# Fitting a nanobody to a DUF3173 family protein

A surface that mixes oily and charged side chains asks a binder to bury hydrocarbon without stranding charges away from water. The largely helical site on this DUF3173 family protein from Streptococcaceae poses that problem, with leucines and isoleucine lying among arginine, lysine and glutamates.

Target sequence: MIILVDKNDLMQLTGYSKTQSQNLIRRAKEKLVLEGLDWYKNKAIGRVPILAVEEILGYPIRNDTIEDVEKVG

Starting nanobody: EVQLVESGGGLVQPGGSLRLSCAASGRPSNTYLMGWYRQAPGKGRELVAGISSGLGRTGYADSVKGRFTISRDNAKNTLYLQMNSLRPEDTAVYYCAFNAFNPQGKDIDFLDYWGQGTLVTVSS

Computed backbone of the complex, before any changes:
Amino acid sequence: MIILVDKNDLMQLTGYSKTQSQNLIRRAKEKLVLEGLDWYKNKAIGRVPILAVEEILGYPIRNDTIEDVEKVG
Amino acid sequence: EVQLVESGGGLVQPGGSLRLSCAASGRPSNTYLMGWYRQAPGKGRELVAGISSGLGRTGYADSVKGRFTISRDNAKNTLYLQMNSLRPEDTAVYYCAFNAFNPQGKDIDFLDYWGQGTLVTVSS
């Protein structure tokens, strides 16, 4: 299953600012286009696979449990 | 401090080949992309080829697939771009870049390191 995230999801998952989260989305899209996923050239697309973001950050941010808690339980 | 120095640019006829090199004095932690960008006159800078961190996946812009090959030599901290079957539209200043993410305990920051660029001119 591919989990998609937008800037608001990233703010929630990481605690990063709106600007930093928008920058993450932009950089993830650029990386995905380089890797052959040309639909991410579309400026209107605001969601990216969470894995692409994790590859930029160098660590996981996804909680495999679907809950509103900040800690892994 | 990371410094990137490109070399290998020049004038070449269409159909010719060039090999660009990018020597790095170091490698920032958390580099997620090492790549080559180019900027043609009157146009924006575009990502041409890159190596993603982790599994080392390589990717190419559609315009260069099958003609350009990116590679790296980690022992020499050097990134290469082999450019074959060059066309006039490949004429541009080519920049080496390392894109890094600084995840320190304060506000995050992206650290983009750039070389000075090397000119490639493809002309008959």
């Amino acid at each position: 299953m591919i989990i998609l995230v937008d800037k608001n999801d990233l703010m929630q998952l990481t605690g990063y600012s709106k600007t930093q989260s928008q920058n993450l989305i932009r950089r993830a899209k650029e990386k995905l286009v380089l890797e052959g996923l040309d639909w991410y050239k579309n400026k209107a697309i605001g969601r990216v696979p969470i894995l692409a973001v994790e590859e930029i950050l160098g660590y996981p941010i996804r909680n495999d449990t679907i809950e509103d808690v900040e800690k892994v339980g | 401090e990371v410094q990137l120095v490109e070399s290998g640019g020049g004038l070449v006829q269409p159909g010719g080949s060039l090999r660009l090199s990018c020597a790095a004095s170091g490698r920032p932690s958390n580099t997620y992309l090492m790549g080559w960008y180019r900027q043609a006159p009157g146009k924006g800078r575009e990502l041409v080829a890159g190596i993603s961190s982790g599994l080392g996946r390589t990717g190419y812009a559609d315009s260069v697939k099958g003609r350009f090959t990116i590679s790296r030599d980690n022992a020499k901290n050097t990134l290469y771009l082999q450019m074959n079957s060059l066309r006039p539209e490949d004429t541009a200043v080519y920049y080496c870049a390392f894109n890094a993410f600084n995840p320190q305990g304060k506000d995050i920051d992206f650290l983009d390191y750039w070389g000075q660029g090397t000119l490639v001119t493809v002309s008959s």

Every structure and outcome here is a computed prediction, with no laboratory measurement behind it. Residues are numbered sequentially along each chain, not by an antibody scheme. All mutations are in the binder, and each trial builds on the best design so far, the current lead.

## Trial 1: S29→Y and R57→K

S29 lies in CDR1 and R57 in CDR2. Neither has assignable contacts, because the starting design cannot be placed reliably on the target. With both mutations, predicted binding improves, and the variant becomes the current lead.

K57 rests against target E35, while Y29 finds no lasting partner. Lysine plausibly suits the acidic neighbor, but arginine is also positive, and neither mutation can be credited separately.

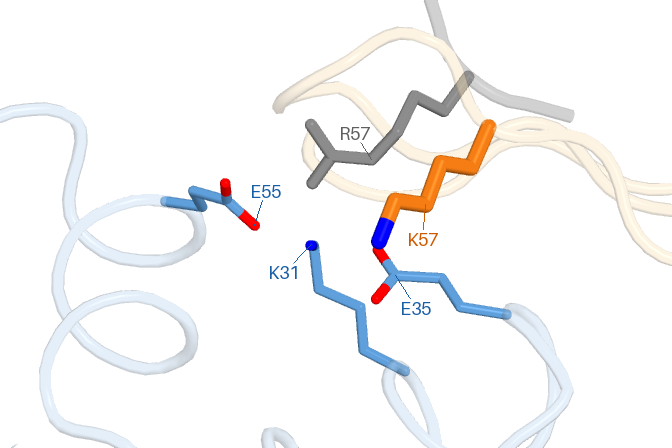
R57→K near target K31, E35 and E55, with the old side chain gray, the new one orange and target residues blue. Here and below, any dashes link polar atoms that lie close in one sampled model; the text follows the consensus of the predictions, so the two can differ.

## Trial 2: L33→P

L33 in CDR1 lies against target L34. In terms of predicted binding, proline is a large step backward, so leucine stays.

The variant has no dependable binding pose. Proline restricts the backbone and removes an amide hydrogen, so it may distort the end of CDR1 as well as giving up leucine's reach.

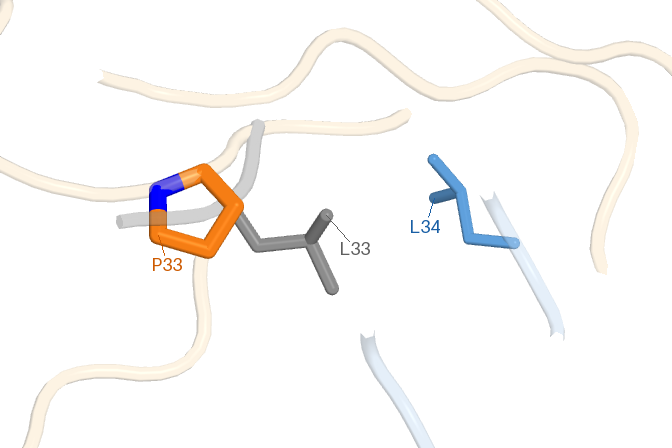
L33→P beside target L34, with the variant laid onto the earlier design's pose.

## Trial 3: F110→Q

F110 in CDR3 nestles among target N23, L24, R27 and I56. With glutamine there, the binder is expected to bind less strongly, and F110 is retained.

The binder's placement becomes uncertain. A flexible polar amide is probably a poor substitute for a broad ring that can cover both aliphatic side chains and part of an arginine.

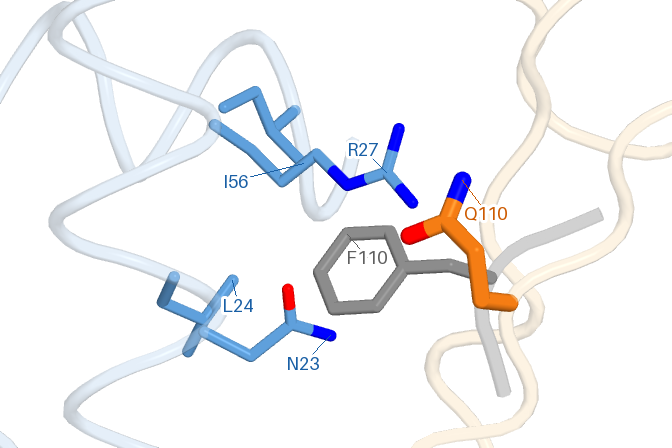
F110→Q with target N23, L24, R27 and I56.

## Trial 4: K106→M

K106 in CDR3 has no consistent contact with the target. The methionine variant is predicted to associate about as readily as the current lead and is not adopted.

M106 finds no partner either, suggesting that charge matters little here.

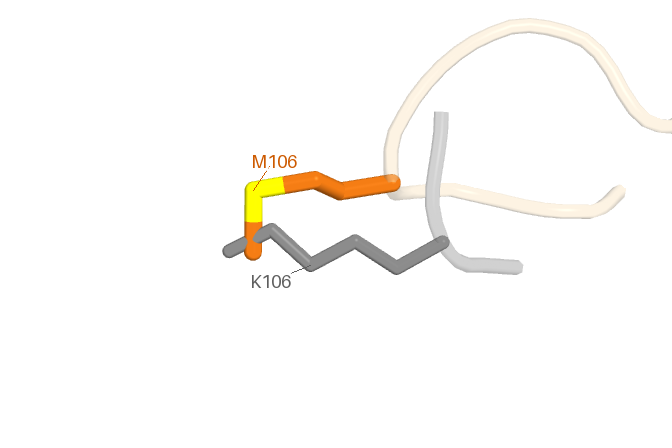
K106→M, with no target residue close enough to draw.

## Trial 5: L33→I

L33, which contacts target L34, is exchanged for its isomer. Modelled binding improves, and I33 joins the current lead.

Isoleucine keeps the contact with target L34 and adds target K31. Branching closer to the backbone may put a methyl group where it can meet the lysine's hydrocarbon stem.

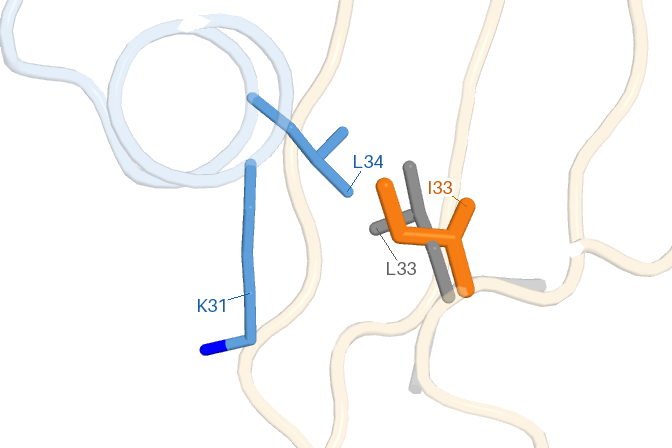
L33→I with target K31 and L34.

## Trial 6: G54→A

G54 in CDR2 makes no stable target contact. For predicted binding, alanine is a step backward, so glycine remains.

A54 reaches target E55, but binder S52 loses its packing against target K31. The added methyl may shift the loop, trading a useful contact for a poorer one.

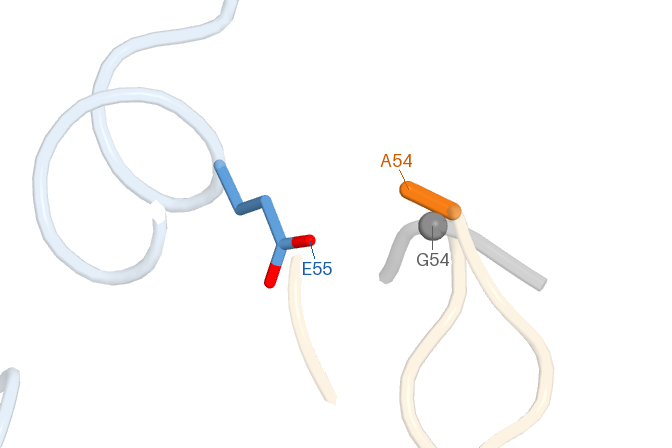
G54→A beside target E55.

## Trial 7: K106→G

In the current lead, K106 just grazes target Y16. With glycine, the binder is expected to bind about as strongly, and the lead is unchanged.

G106 has no persistent contact, and binder I108 loses its packing with target L24. Tolerance of both methionine and glycine suggests that the lysine contributes little.

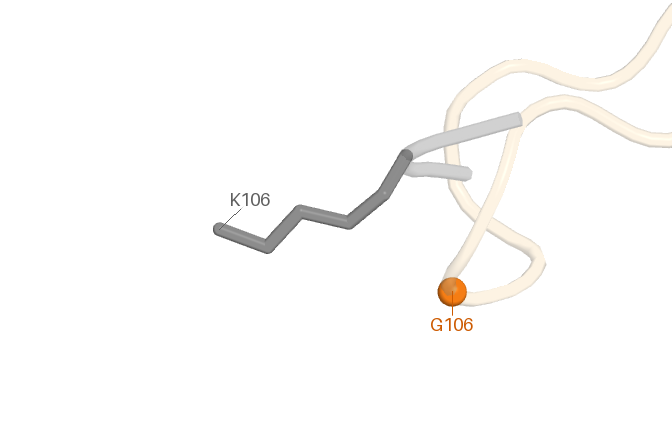
K106→G, with the old binder laid onto the new pose and no target residue close enough to draw.

## Trial 8: G50→L and N99→D

G50 in CDR2 brushes target L34, and N99 in CDR3 brushes target R27. The double mutant is predicted to associate far less readily and is dropped.

No reliable pose emerges. Aspartate near arginine looks attractive, but burying its charge could be costly, and leucine may not fit where glycine sits. Either mutation could be responsible.

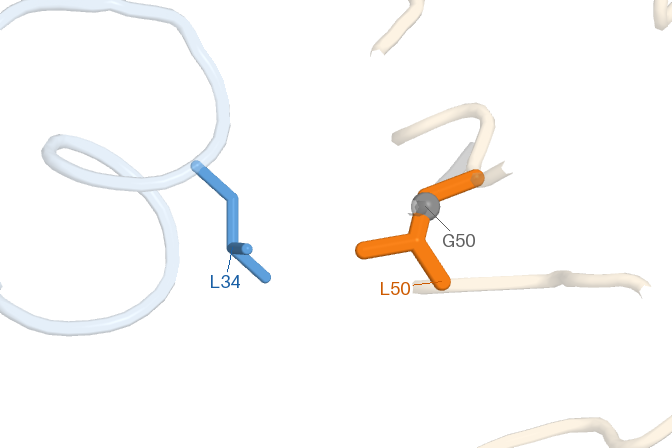
G50→L beside target L34.

## Trial 9: N30→L

N30 in CDR1 hydrogen-bonds to the backbone of target E55 and I56. Leucine compromises predicted binding, so N30 stays.

L30 only skims target I56, L57 and G58. Although similar in size to asparagine, its side chain cannot hydrogen-bond, which probably explains the loss.

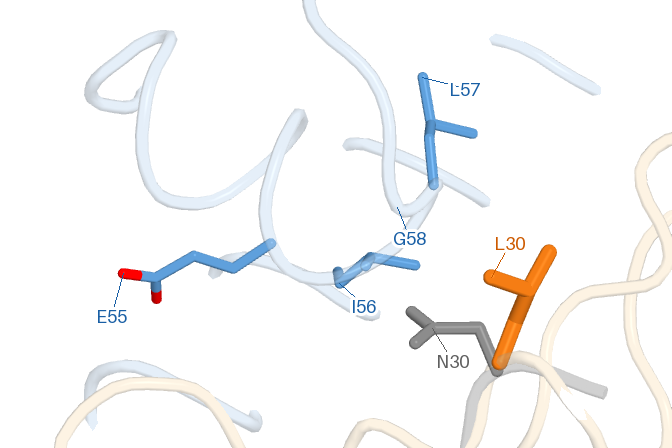
N30→L with target E55, I56, L57 and G58.

## Trial 10: F101→V

F101 in CDR3 sits against target I56 and L57. In terms of predicted binding, valine is a large improvement, and it enters the current lead.

V101 touches the same residues. Elsewhere, binder F110 gains target Q20 and loses target I56, while binder I108 loses target L24. The smaller side chain may let CDR3 settle more comfortably, though the contacts alone do not explain so large a gain.

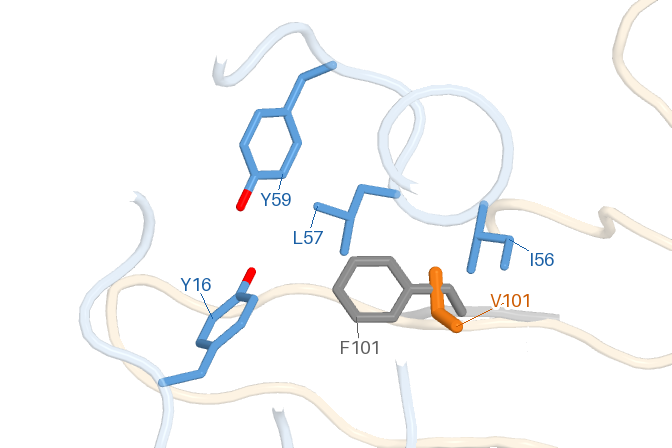
F101→V with target Y16, I56, L57 and Y59.

## Trial 11: G59→Q and G105→R

G59 in CDR2 lightly touches target L34, as G105 in CDR3 does target Y16. With both replaced, the binder is expected to bind less strongly, and the glycines stay.

Q59 presses against target L34, and R105 grazes target T14 and Y16. Binder Q104 gains a backbone hydrogen bond to target Y16, but F110 loses target Q20. Added bulk or lost glycine flexibility may unsettle the loops, though the two mutations' effects cannot be separated.

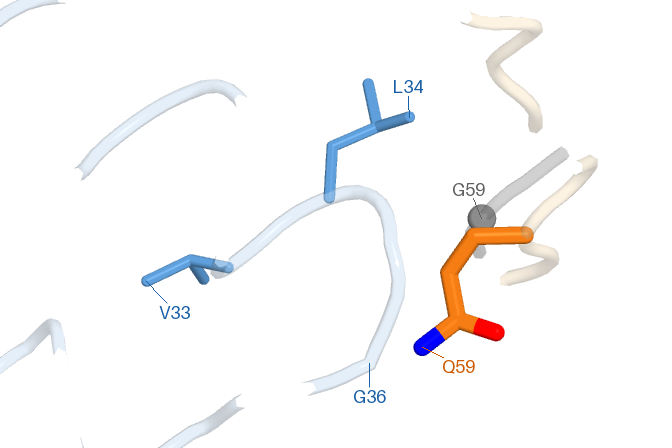
G59→Q with target V33, L34 and G36.

## Trial 12: Y32→S

Y32 in CDR1 hydrogen-bonds to target R27 and lies against both it and target I56. The serine variant is predicted to associate far less readily, so tyrosine is kept.

S32 preserves those contacts. Binder I33 even gains target E30, and binder S53 and N99 gain backbone hydrogen bonds to target K31 and R27, respectively. These contacts do not explain the loss, but serine presumably buries much less surface than the ring.

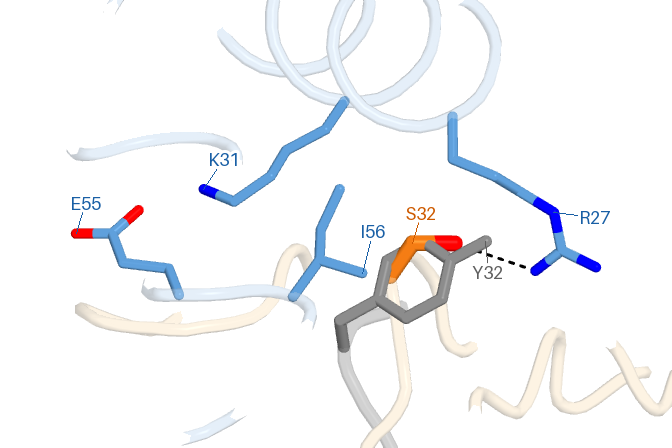
Y32→S with target R27, K31, E55 and I56.

## Trial 13: S52→T and N102→R

S52 in CDR2 contacts target K31 and E35, hydrogen-bonding to the latter, while N102 in CDR3 has no regular partner. The mutations leave predicted binding essentially untouched and are not carried forward.

T52 keeps serine's contacts and adds target L34, and R102 remains unengaged. Conserving the hydroxyl probably preserves what matters at position 52.

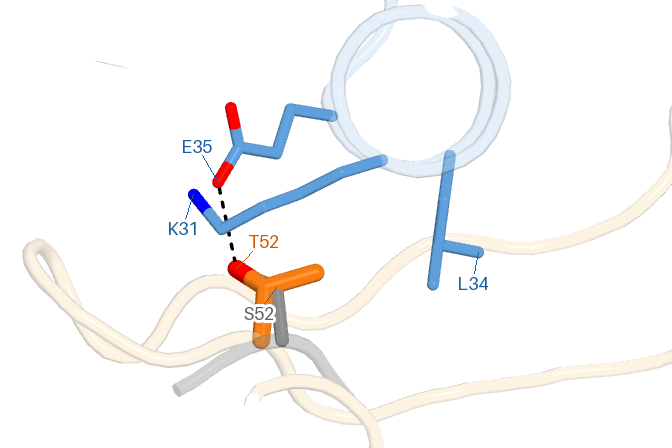
S52→T with target K31, L34 and E35.

## Trial 14: I33→L

I33, which meets target K31 and L34, reverts to leucine. For predicted binding, this is a step backward, and I33 remains.

L33 touches only target L34. This mirrors trial 5, now with V101 present, and supports the inference that reaching target K31 is useful.

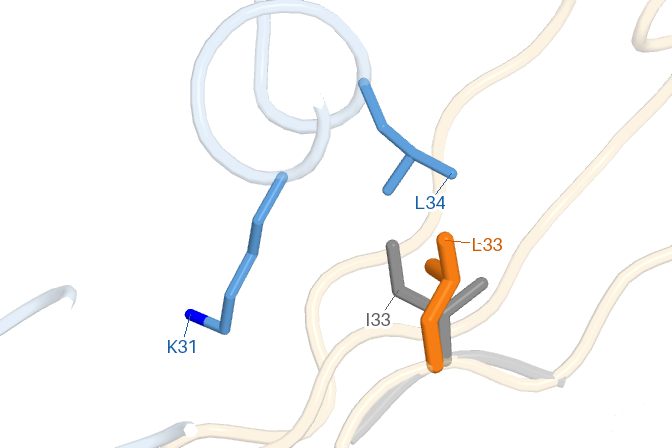
I33→L with target K31 and L34.

## Trial 15: T31→V and G54→A

T31 in CDR1 has no sustained contact, and G54 now grazes target E55. The double mutant is expected to bind about as strongly as the current lead, which stands.

V31 makes no lasting contact. As in trial 6, A54 meets target E55 and binder S52 loses target K31, yet here there is no net penalty. V31 or the V101 adopted since then may compensate; the contacts do not settle this.

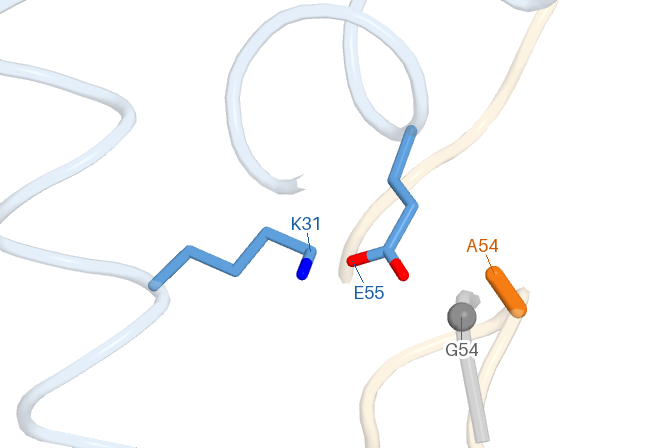
G54→A with target K31 and E55.

## Trial 16: G50→V

G50 makes only glancing contact with target L34. The valine variant is predicted to associate far less readily and is discarded.

V50 and binder L47 both meet target L34, and binder I108 regains target L24. However, Y32 loses its packing with target R27, S52 its packing with target K31, and D107 its hydrogen bond to target Q20. Bulk at position 50 probably displaces the target, which would also fit the leucine-containing variant in trial 8.

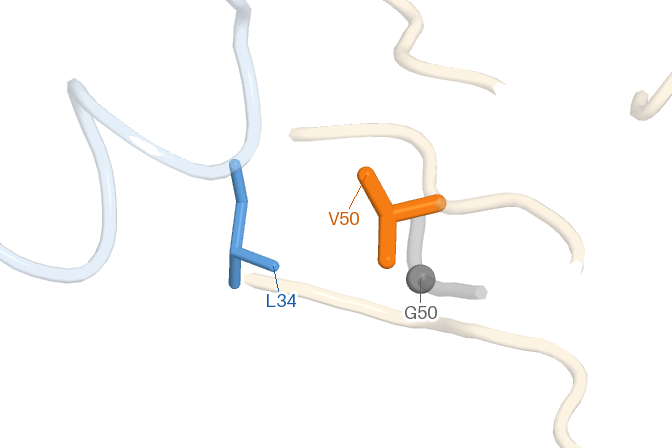
G50→V beside target L34.

## The design with S29→Y, L33→I, R57→K and F101→V

The best design overall comes from trial 10. It is predicted to bind far better than the start, with moderate confidence in its modelled interface.

Final sequence: EVQLVESGGGLVQPGGSLRLSCAASGRPYNTYIMGWYRQAPGKGRELVAGISSGLGKTGYADSVKGRFTISRDNAKNTLYLQMNSLRPEDTAVYYCAFNAVNPQGKDIDFLDYWGQGTLVTVSS

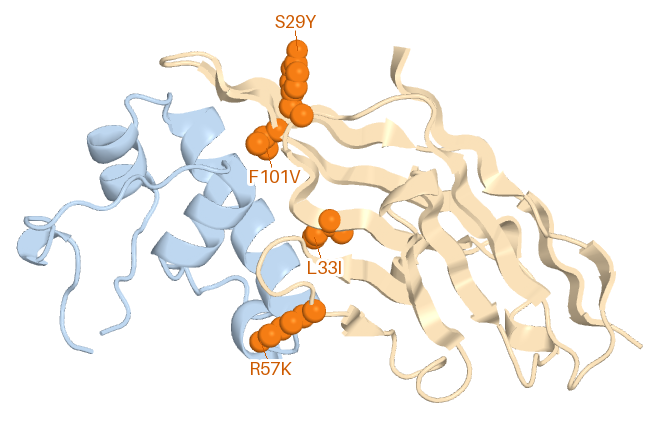
The final complex, with the target pale blue, the binder pale orange and side chains that differ from the start as orange spheres.

## What this target wants from a binder

The predictions favor aromatic rings at binder positions 32 and 110, both against target R27. They favor compact, branched hydrophobes alongside: I33 on target K31 and L34, and V101 on target I56 and L57. Position 30 prefers asparagine to leucine, although in the final model it packs against target L57 without its earlier hydrogen bonds. A small hydroxyl side chain at 52 appears to suit target E35, as does K57, whose benefit is not separated from that of Y29.

CDR3 supplies further modelled contacts that no mutation tests. P103 rests on target Y59, I108 meets target Y16 and Q20, D107 hydrogen-bonds to target Q20, and D112 forms a salt bridge with target R27.

Position 106 appears tolerant. The predictions argue against bulk at 50, proline or leucine at 33, phenylalanine at 101, smaller polar replacements for the rings at 32 and 110, and the pairing of Q59 with R105. Glycine remains the safer choice at 54. Throughout, they favor side chains that fit the existing interface over those that merely add contacts.